The binder covers a mostly helical surface of the DNA-directed RNA polymerase sigma-70 factor from Bacteroidota, where basic, acidic and polar side chains surround a few hydrophobic ones. The binder is a nanobody, numbered sequentially along its chain. Every structure here is a computed model, and every outcome is a prediction rather than a measurement.

Target sequence: MLNNNDIIAGCIKKDRQAQKSLYQKYAAKMFGFCLRYSNSRADAQDLLQDGFIKVFDSIATLNNTSQLEGWMTRIFINLAMSRFRKSVHGPVMVEVVDILDDTSGETTTVDEPMEVNEVLACLMELPEKYRIVINMYAIDKLTHQEISEVLGTSVSNSKSLLFRARVMLKDLVEKQRNKDTGKQ

Starting nanobody: QVQLVESGGGSVQAGGSLRLSCAASGSVSSINYVGWFRQAPGKEREGVAALNTGDGYTYYADSVKGRFTVSLDNAKNTVYLQMNSLKPEDTALYYCAAALTGSLLLLRPSDYQYWGQGTQVTVSA

This is the structural model for those sequences.
């Protein structure tokens, strides 16, 4: 099995076997990413294809081969956000100005544990803008500065959107738990 | 290979306007973002505005939002920075830059691979 350095070197040379190896190694992980940022499986499959095309077209710009996964993730985020921006006819992210109480302590609110499988199932039920912010921050580990720039909003609004998204997600998880326990 | 040439700098009184141009040549189809940056004497280079060449998405630093507008003329491979309501603190050497890969910090200089030589903007009180 080729290591990443050999696979990357082959991809830079446009070697098709190296490209196949990179795809085979990362396609499942990146498809999971695409599902989280897409509204349908068909859209996720299209994003996966477009994302790997961009990866192969751009891989010569990768400065440090140890950062391949993070670098690919940023390419896929940019493509997902470009698609999101094209699908919206109004302002992409409207400023949310009424959540001010705990913006300095957002890490504290993140520390409340929830089951991963419960979170992932409920995540897909969120309105798209809130699902996107949670994906970027909590799963893909983007900073609020990065999120604000990609979405065209302020850092303050990015924090406010995340706070609202977490509240909505917590409510959805609690609602699902009540259904599972057969509450009468 | 991408080459970038800025033009349109000059001197103007406070409240005035200037329009900067950034003409791109070479492998222009591989450009994902064009950014405008500025550097005042003794200060770090800072991002001003950015434009996604694929979908037209724009992003602005808070200090210029509402006063500056970035736009693209695809036929001329030229990005413009329209600067209105200029202030003395806008005085700087202005650079355009191009990024070939997706960047999540659109106003971070280290994410841009190609740079122009700069054009001076001077705003007098």
């Amino acid at each position: 099995m080729l290591n990443n350095n050999d696979i990357i070197a082959g991809c830079i040379k446009k070697d098709r076997q190296a490209q196949k190896s990179l795809y085979q190694k990362y396609a499942a992980k990146m498809f999971g990413f695409c599902l989280r940022y897409s509204n349908s499986r068909a859209d996720a499959q299209d994003l996966l294809q477009d994302g790997f095309i961009k990866v192969f077209d751009s891989i010569a710009t990768l400065n440090n081969t140890s950062q391949l996964e993070g670098w690919m993730t940023r390419i896929f985020i940019n493509l997902a956000m470009s698609r999101f921006r094209k699908s919206v006819h109004g302002p992409v992210m409207v400023e949310v100005v009424d959540i001010l109480d705990d913006t300095s302590g957002e890490t504290t609110t993140v520390d409340e544990p929830m089951e991963v499988n419960e979170v992932l199932a409920c995540l897909m039920e969120l309105p798209e803008k809130y699902r996107i912010v949670i994906n970027m921050y909590a799963i893909d580990k983007l900073t609020h500065q990065e999120i604000s720039e990609v979405l065209g909003t302020s850092v303050s609004n990015s924090k406010s959107l995340l706070f609202r998204a977490r509240v909505m997600l917590k409510d959805l998880v609690e609602k699902q738990r009540n259904k599972d326990t057969g509450k009468q | 290979q991408v080459q970038l040439v800025e033009s349109g700098g000059g001197s103007v009184q406070a409240g005035g306007s200037l329009r900067l141009s950034c003409a791109a040549s070479g492998s222009v189809s591989s450009i994902n973002y064009v950014g405008w940056f500025r550097q005042a004497p003794g200060k770090e280079r800072e991002g001003v505005a950015a434009l996604n060449t694929g979908d037209g998405y724009t992003y602005y630093a808070d200090s210029v939002k509402g006063r500056f507008t970035v736009s693209l003329d695809n036929a001329k491979n030229t990005v413009y920075l329209q600067m209105n309501s200029l202030k003395p603190e806008d005085t700087a050497l202005y650079y355009c830059a191009a990024a070939l890969t997706g960047s999540l910090l659109l106003l971070r200089p280290s994410d841009y691979q190609y740079w122009g030589q700069g054009t001076q903007v001077t705003v007098s009180a």

At the start, the binding loop CDR1 reaches target Lys54 and Asn78, CDR2 spans target Ser82, Arg85 and Glu149 to Gly152, and CDR3 lies across the patch around target Trp71, Arg74 and Glu146. Each round changes the current lead, the best design so far. Changed residues always belong to the binder, and their contact partners to the target.

The first round makes Asp55Gly in CDR2, where the aspartate hydrogen-bonds to Ser82 and forms a salt bridge with Arg85. Does the variant hold the target more tightly? Seemingly not; its predicted grip loosens greatly. No reliable pose emerges, probably because glycine has no side chain to pair with either residue.

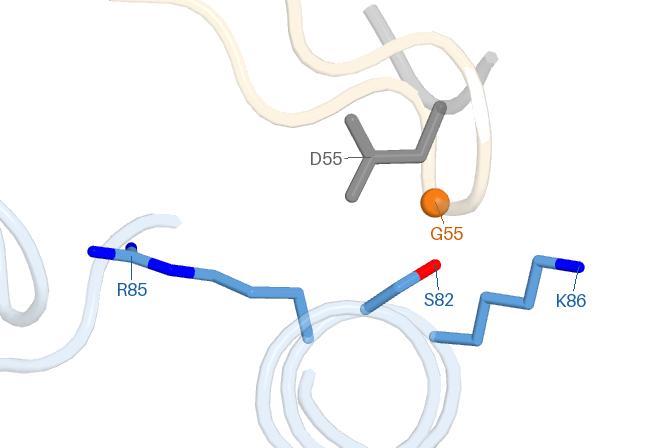
Asp55Gly beside target Ser82, Arg85 and Lys86, with the old side chain gray, the new one orange and target residues blue, as in all close-ups. Here and below, any dashes link polar atoms that lie close in one sampled model; the text follows the consensus of the predictions, so the two can differ.

Leu104Ala shortens a CDR3 side chain that rests against Arg74, Ile77, Leu142, Glu146 and Val150. Is the effect on affinity enhancing, neutral or detrimental? Enhancing, by prediction, and this becomes the current lead. The pose shifts, the Ala104 backbone bonds to Asn78, and binder Thr101 gains backbone hydrogen bonds to target Thr61 and Trp71. Although some CDR1 and CDR2 contacts go, the resettled loop may more than repay the lost packing.

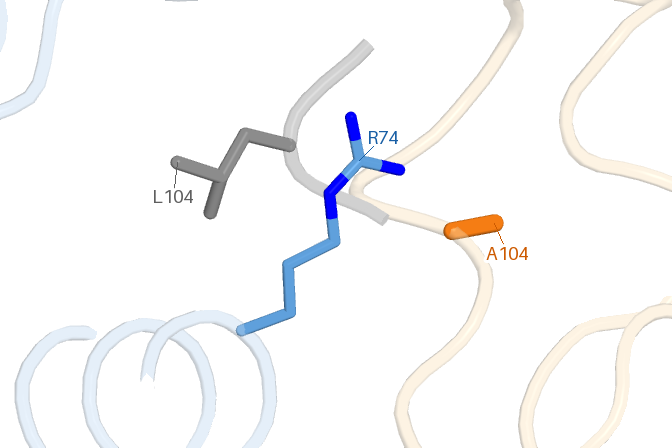
Leu104Ala near target Arg74, with the old binder laid onto the new pose.

Next comes Ser103Asn, at a CDR3 serine whose backbone bonds to Arg74. Do we lose affinity? Yes, predicted affinity falls steeply. The asparagine leans on Trp71, and binder Thr101 loses its new backbone bonds, suggesting that the larger side chain unsettles the loop in this pose.

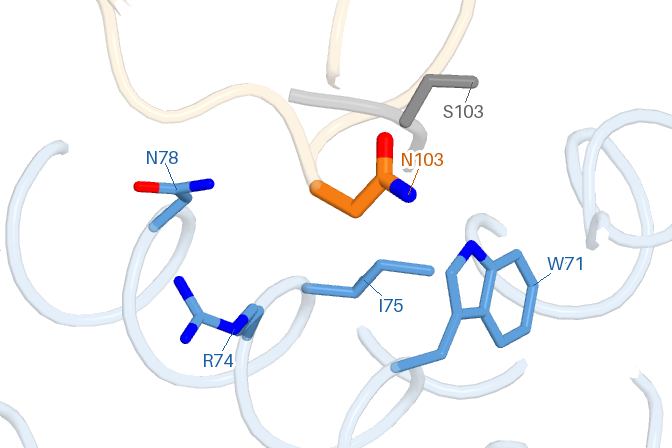
Ser103Asn among target Trp71, Arg74, Ile75 and Asn78.

Arg108His replaces a CDR3 arginine that forms a salt bridge with Glu146 but also sits near the positive Arg74. Is binding stronger or weaker? Weaker in the model. Shorter and mostly uncharged, histidine only grazes Glu146 and Glu149. The salt bridge apparently outweighs the nearby repulsion.

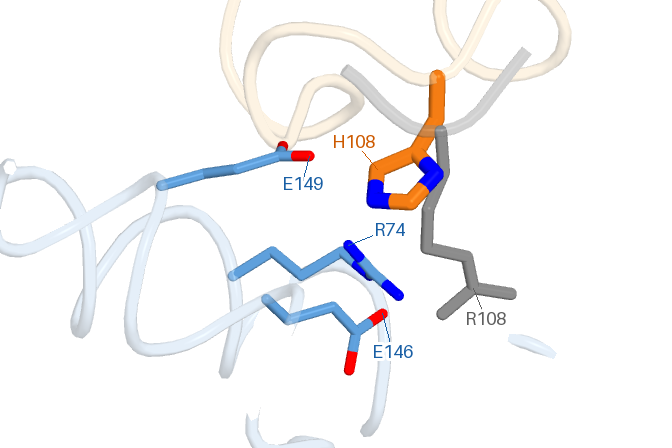
Arg108His near target Arg74, Glu146 and Glu149.

One round combines Tyr57Leu, Tyr59Trp and Leu107Val. In CDR2, Tyr57 lies against Arg85 and bonds to the Glu149 backbone, while Tyr59 covers Glu149 and Gly152; in CDR3, Leu107 also meets Glu149. Does the variant hold on more tightly? Seemingly not; the computed grip is far looser, with no dependable pose. All three changes surround Glu149 and may disrupt the fit there, but none can be blamed individually.

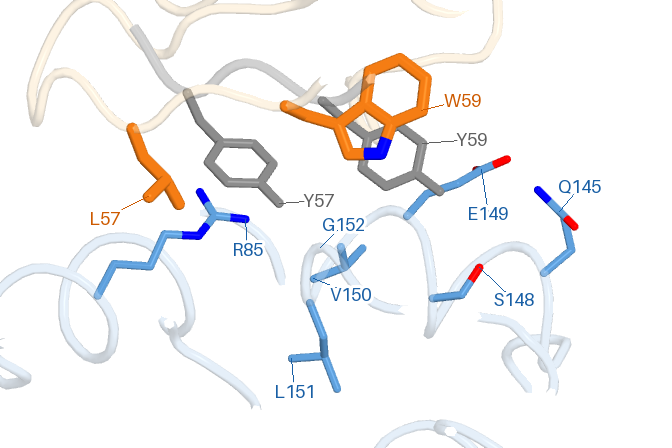
Tyr57Leu and Tyr59Trp beside target Arg85, Glu149 and Gly152.

Tyr33Phe removes the hydroxyl from a CDR1 tyrosine that presses against Asn78 and hydrogen-bonds to it. How should we classify the effect? As detrimental to predicted affinity. Phenylalanine hardly reaches Asn78, and other contacts reshuffle. The target's amide probably needs a hydrogen-bonding partner as well as a ring.

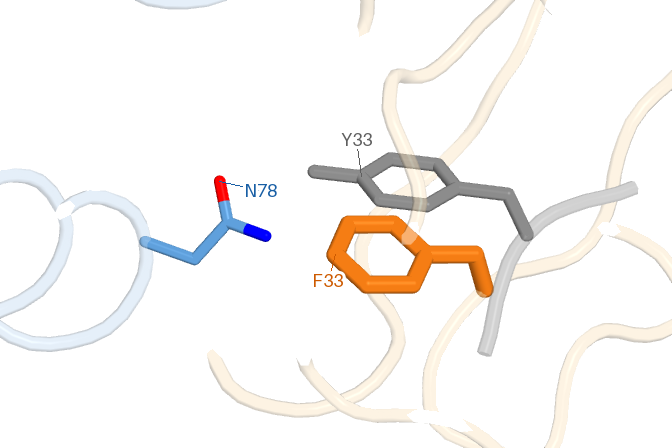
Tyr33Phe beside target Asn78.

Asp55Ser, Gly102Arg and Leu107Phe arrive together. Asp55 engages Ser82 and Arg85, Gly102 in CDR3 skims Trp71, Arg74 and Ile75, and Leu107 contacts Glu149. Does this cost affinity? Yes, heavily, in the prediction, and the complex cannot be modelled with confidence. Losing the aspartate's charge would fit the first round, though an arginine near target Arg74 or the bulkier phenylalanine could also contribute.

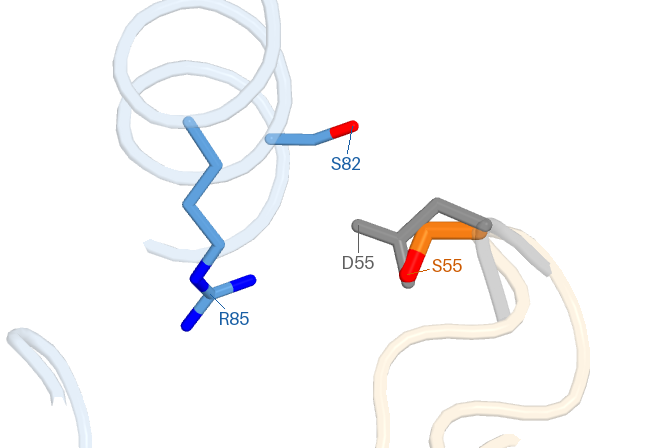
Asp55Ser near target Ser82 and Arg85, with the variant laid onto the earlier pose.

Val28Thr alters a CDR1 residue with no lasting target contact. Stronger or weaker? Neither; predicted binding is about equal, and the current lead stays. Threonine also sits clear of the target, which likely explains the indifference.

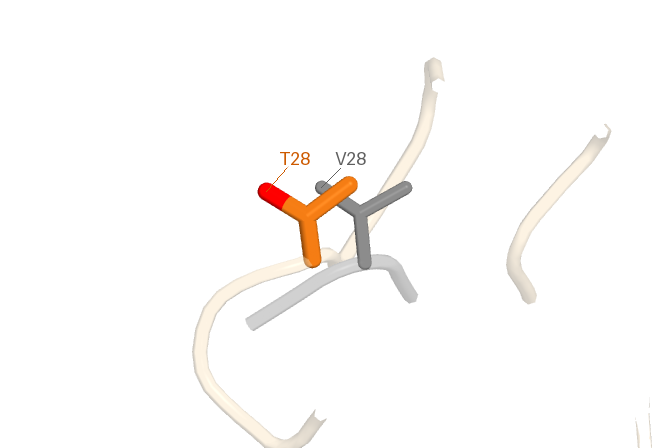
Val28Thr, with no target residue close enough to draw.

The next round brings Tyr57Phe, Leu105Met and Asp111Glu. Tyr57 meets Arg85 and the Glu149 backbone; in CDR3, Leu105 nestles against Ile77 and Leu142, and Asp111 forms a salt bridge with Arg74. Is the hold any tighter? Seemingly not; it is predicted to be much looser. Phe57 still lies on Arg85 but lacks the bonding hydroxyl, Met105 turns to Glu146, and Glu111 scarcely reaches Arg74. These conservative changes each give up a specific contact, and the losses may add up.

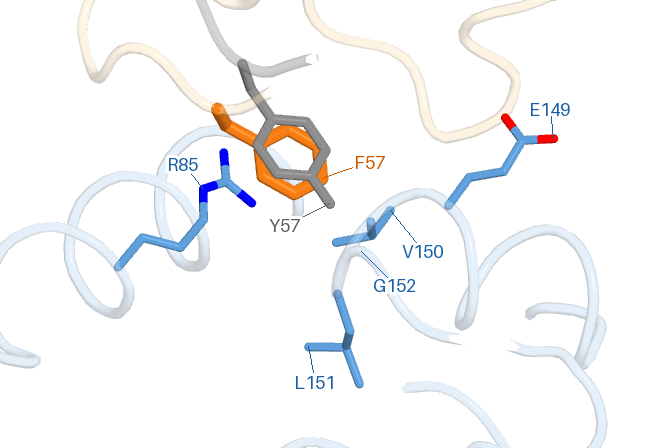
Tyr57Phe beside target Arg85, Glu149, Leu151 and Gly152.

Tyr57Gln, Leu107Phe and Asp111Glu revisit the residues facing Arg85, Glu149 and Arg74. Enhancing, neutral or detrimental? Strongly detrimental, by prediction. No trustworthy pose is found. Glutamine can hydrogen-bond but has no ring to lay against Arg85, a plausible cause that cannot be separated from the other changes.

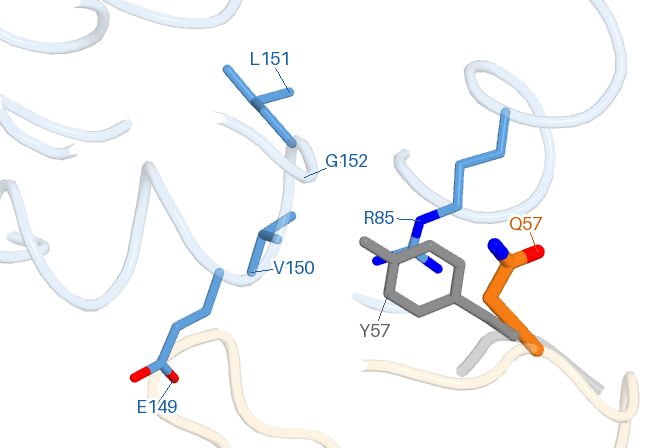
Tyr57Gln near target Arg85, Glu149 and Gly152, with the variant laid onto the earlier pose.

Thr101Leu enlarges a CDR3 residue that touches Lys54, Ser58 and Ile75 while its backbone bonds to Thr61 and Trp71. Do we lose affinity? Yes, modelled affinity falls. Leucine keeps only the Lys54 contact, and binder Ser103 and Ala104 lose their backbone bonds to the target. The longer side chain may lift the loop from its seat.

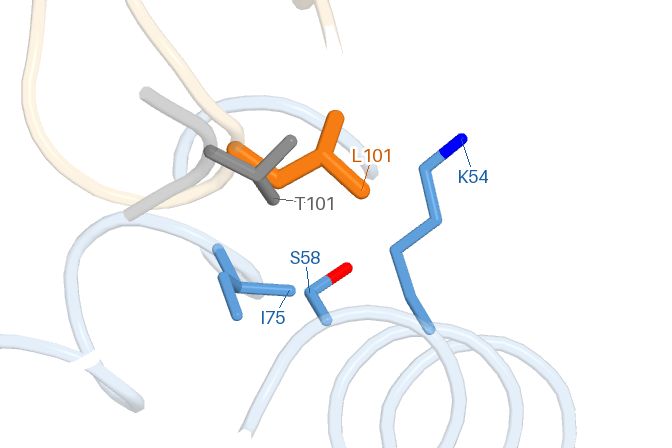
Thr101Leu among target Lys54, Ser58 and Ile75.

Thr101Ser, Gly102Lys and Ala104Pro all alter the CDR3 stretch running past Thr61, Trp71 and Arg74 to Asn78. Which word fits the binding, stronger or weaker? Much weaker, as computed, with no convincing pose. Serine offers less packing, lysine adds positive charge near Arg74, and proline restricts a backbone that bonds to Asn78; any of these could be responsible.

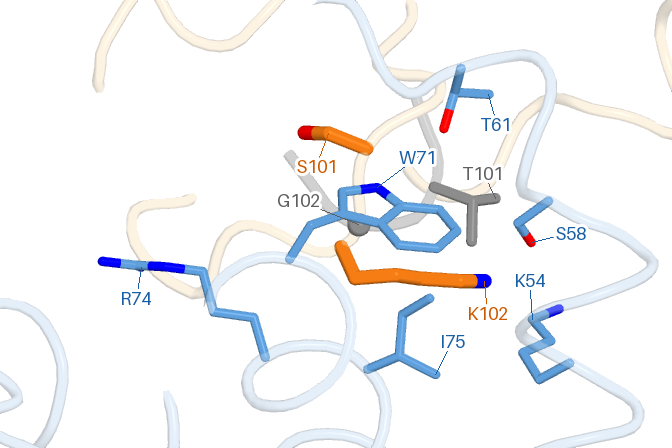
Thr101Ser and Gly102Lys near target Thr61, Trp71, Arg74 and Ile75.

Gly102Asn, Ala104Leu and Leu105Phe add bulk where the glycine skims Arg74, the alanine backbone bonds to Asn78, and the leucine meets Ile77 and Leu142. Does this variant grip more tightly? Seemingly not; its predicted grip loosens. All three new side chains gather on Arg74, while binder Tyr33 and Thr101 lose their hydrogen bonds to the target. Their combined bulk may crowd the loop.

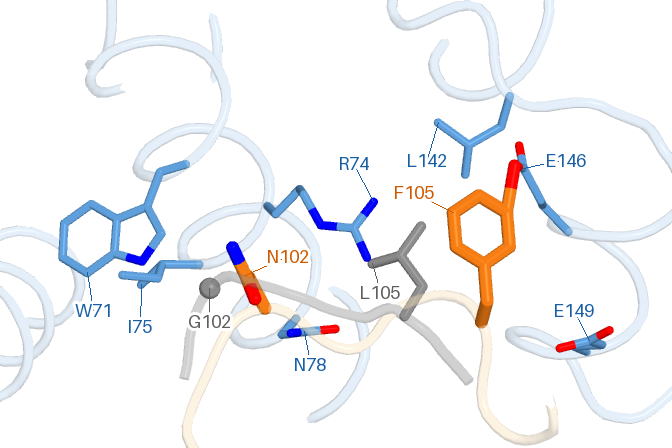
Leu105Phe and Gly102Asn around target Arg74, Ile77 and Glu146.

Tyr33Glu puts an acid in place of the ring that contacts and bonds to Asn78. How does its effect classify? As severely detrimental to expected affinity. The model settles on no clear pose, perhaps because glutamate loses the ring's packing and brings a charge that the neutral Asn78 cannot balance.

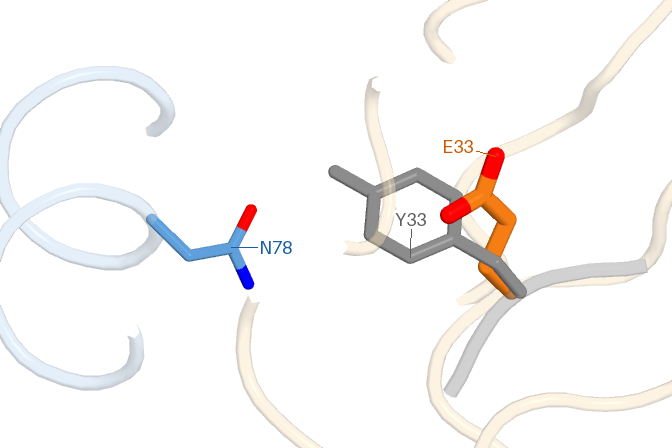
Tyr33Glu beside target Asn78.

Tyr33Trp, Ser103Asn and Ala104Leu come as a set. Tyr33 and the Ala104 backbone bond to Asn78, and the Ser103 backbone bonds to Arg74. Do we lose affinity? No, the prediction is that we gain it, and all three pass into the current lead. The pose shifts: Trp33 both packs against Asn78 and bonds to it, the Asn103 backbone bonds there too, and Leu104 covers Arg74, Leu142 and Glu146. CDR1 gains contacts with target Lys54, while binder Thr101 gives up its backbone bonds. Since Ser103Asn alone fares badly, the changes probably depend on one another, and none earns the credit separately.

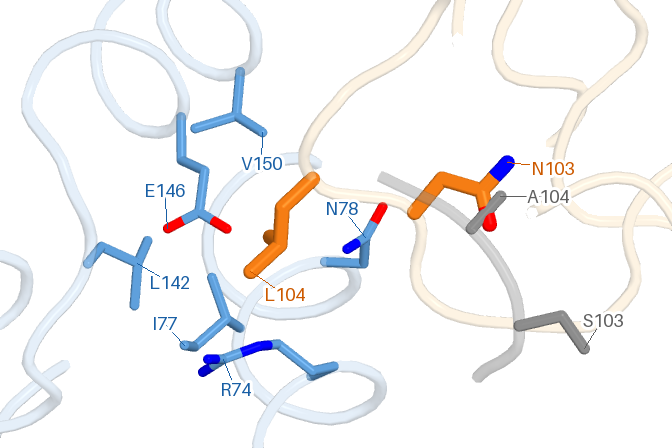
Ala104Leu and Ser103Asn near target Arg74, Asn78, Leu142 and Glu146, with the old binder laid onto the new pose.

Ala99Ser adds a hydroxyl to a CDR3 residue with no persistent target contact. Is binding stronger or weaker? Stronger, by prediction, and the change is kept. Ser99 stays off the target, but binder Asn32 gains a bond to target Asn78 as binder Gly102 loses one, and binder Leu104 reaches target Ile77. Direct contacts do not explain the gain; the serine may subtly reshape the loop.

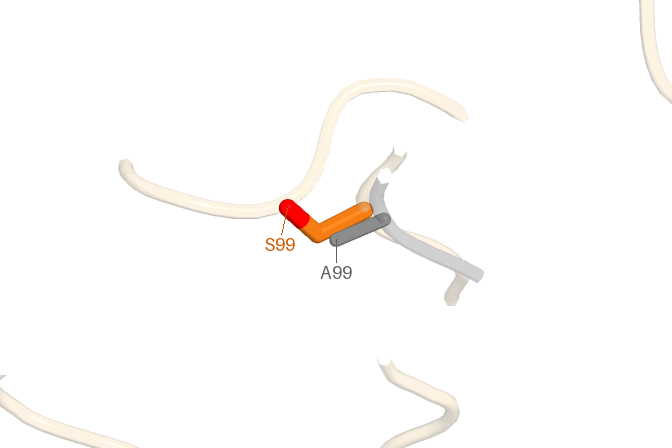
Ala99Ser, with no target residue close enough to draw.

That variant is the best overall, with a confidently modelled interface and far better predicted binding than the start. It carries Tyr33Trp, Ala99Ser and Ser103Asn, with position 104 back to leucine.

Final nanobody: QVQLVESGGGSVQAGGSLRLSCAASGSVSSINWVGWFRQAPGKEREGVAALNTGDGYTYYADSVKGRFTVSLDNAKNTVYLQMNSLKPEDTALYYCAASLTGNLLLLRPSDYQYWGQGTQVTVSA

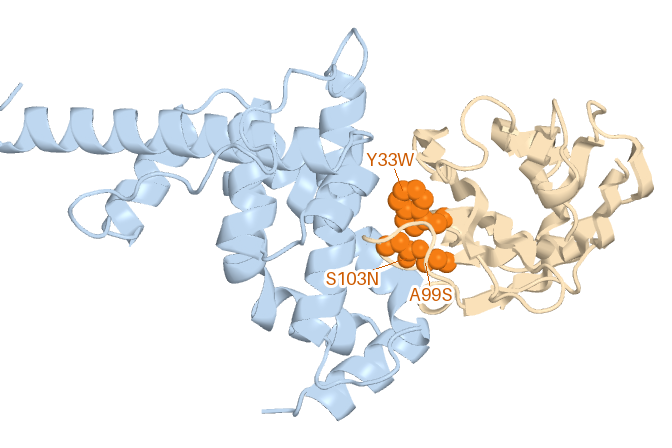
The final complex, with the target pale blue, the binder pale orange and side chains that differ from the start as orange spheres.

The predictions favor a binder with aspartate at 55 facing target Ser82 and Arg85, and a hydrogen-bonding aromatic at 33, tyrosine or tryptophan, against target Asn78. They favor leucines at 104 to 106 in the final pose, spread from target Arg74 and Ile77 to Glu149, and a compact threonine at 101 beside target Trp71. The binder's tyrosines at 57 and 59 cover the region around target Glu149 and look worth keeping, although they are only ever changed in groups. Binder positions 103 and 104 depend on their neighbors and the pose, so they are best judged together.

The predictions disfavor stripping the charge from binder Asp55 or Arg108, placing phenylalanine or an acid at 33, and enlarging 101 to leucine. Less certainly, they disfavor bulky or positive side chains at binder position 102, close to target Arg74.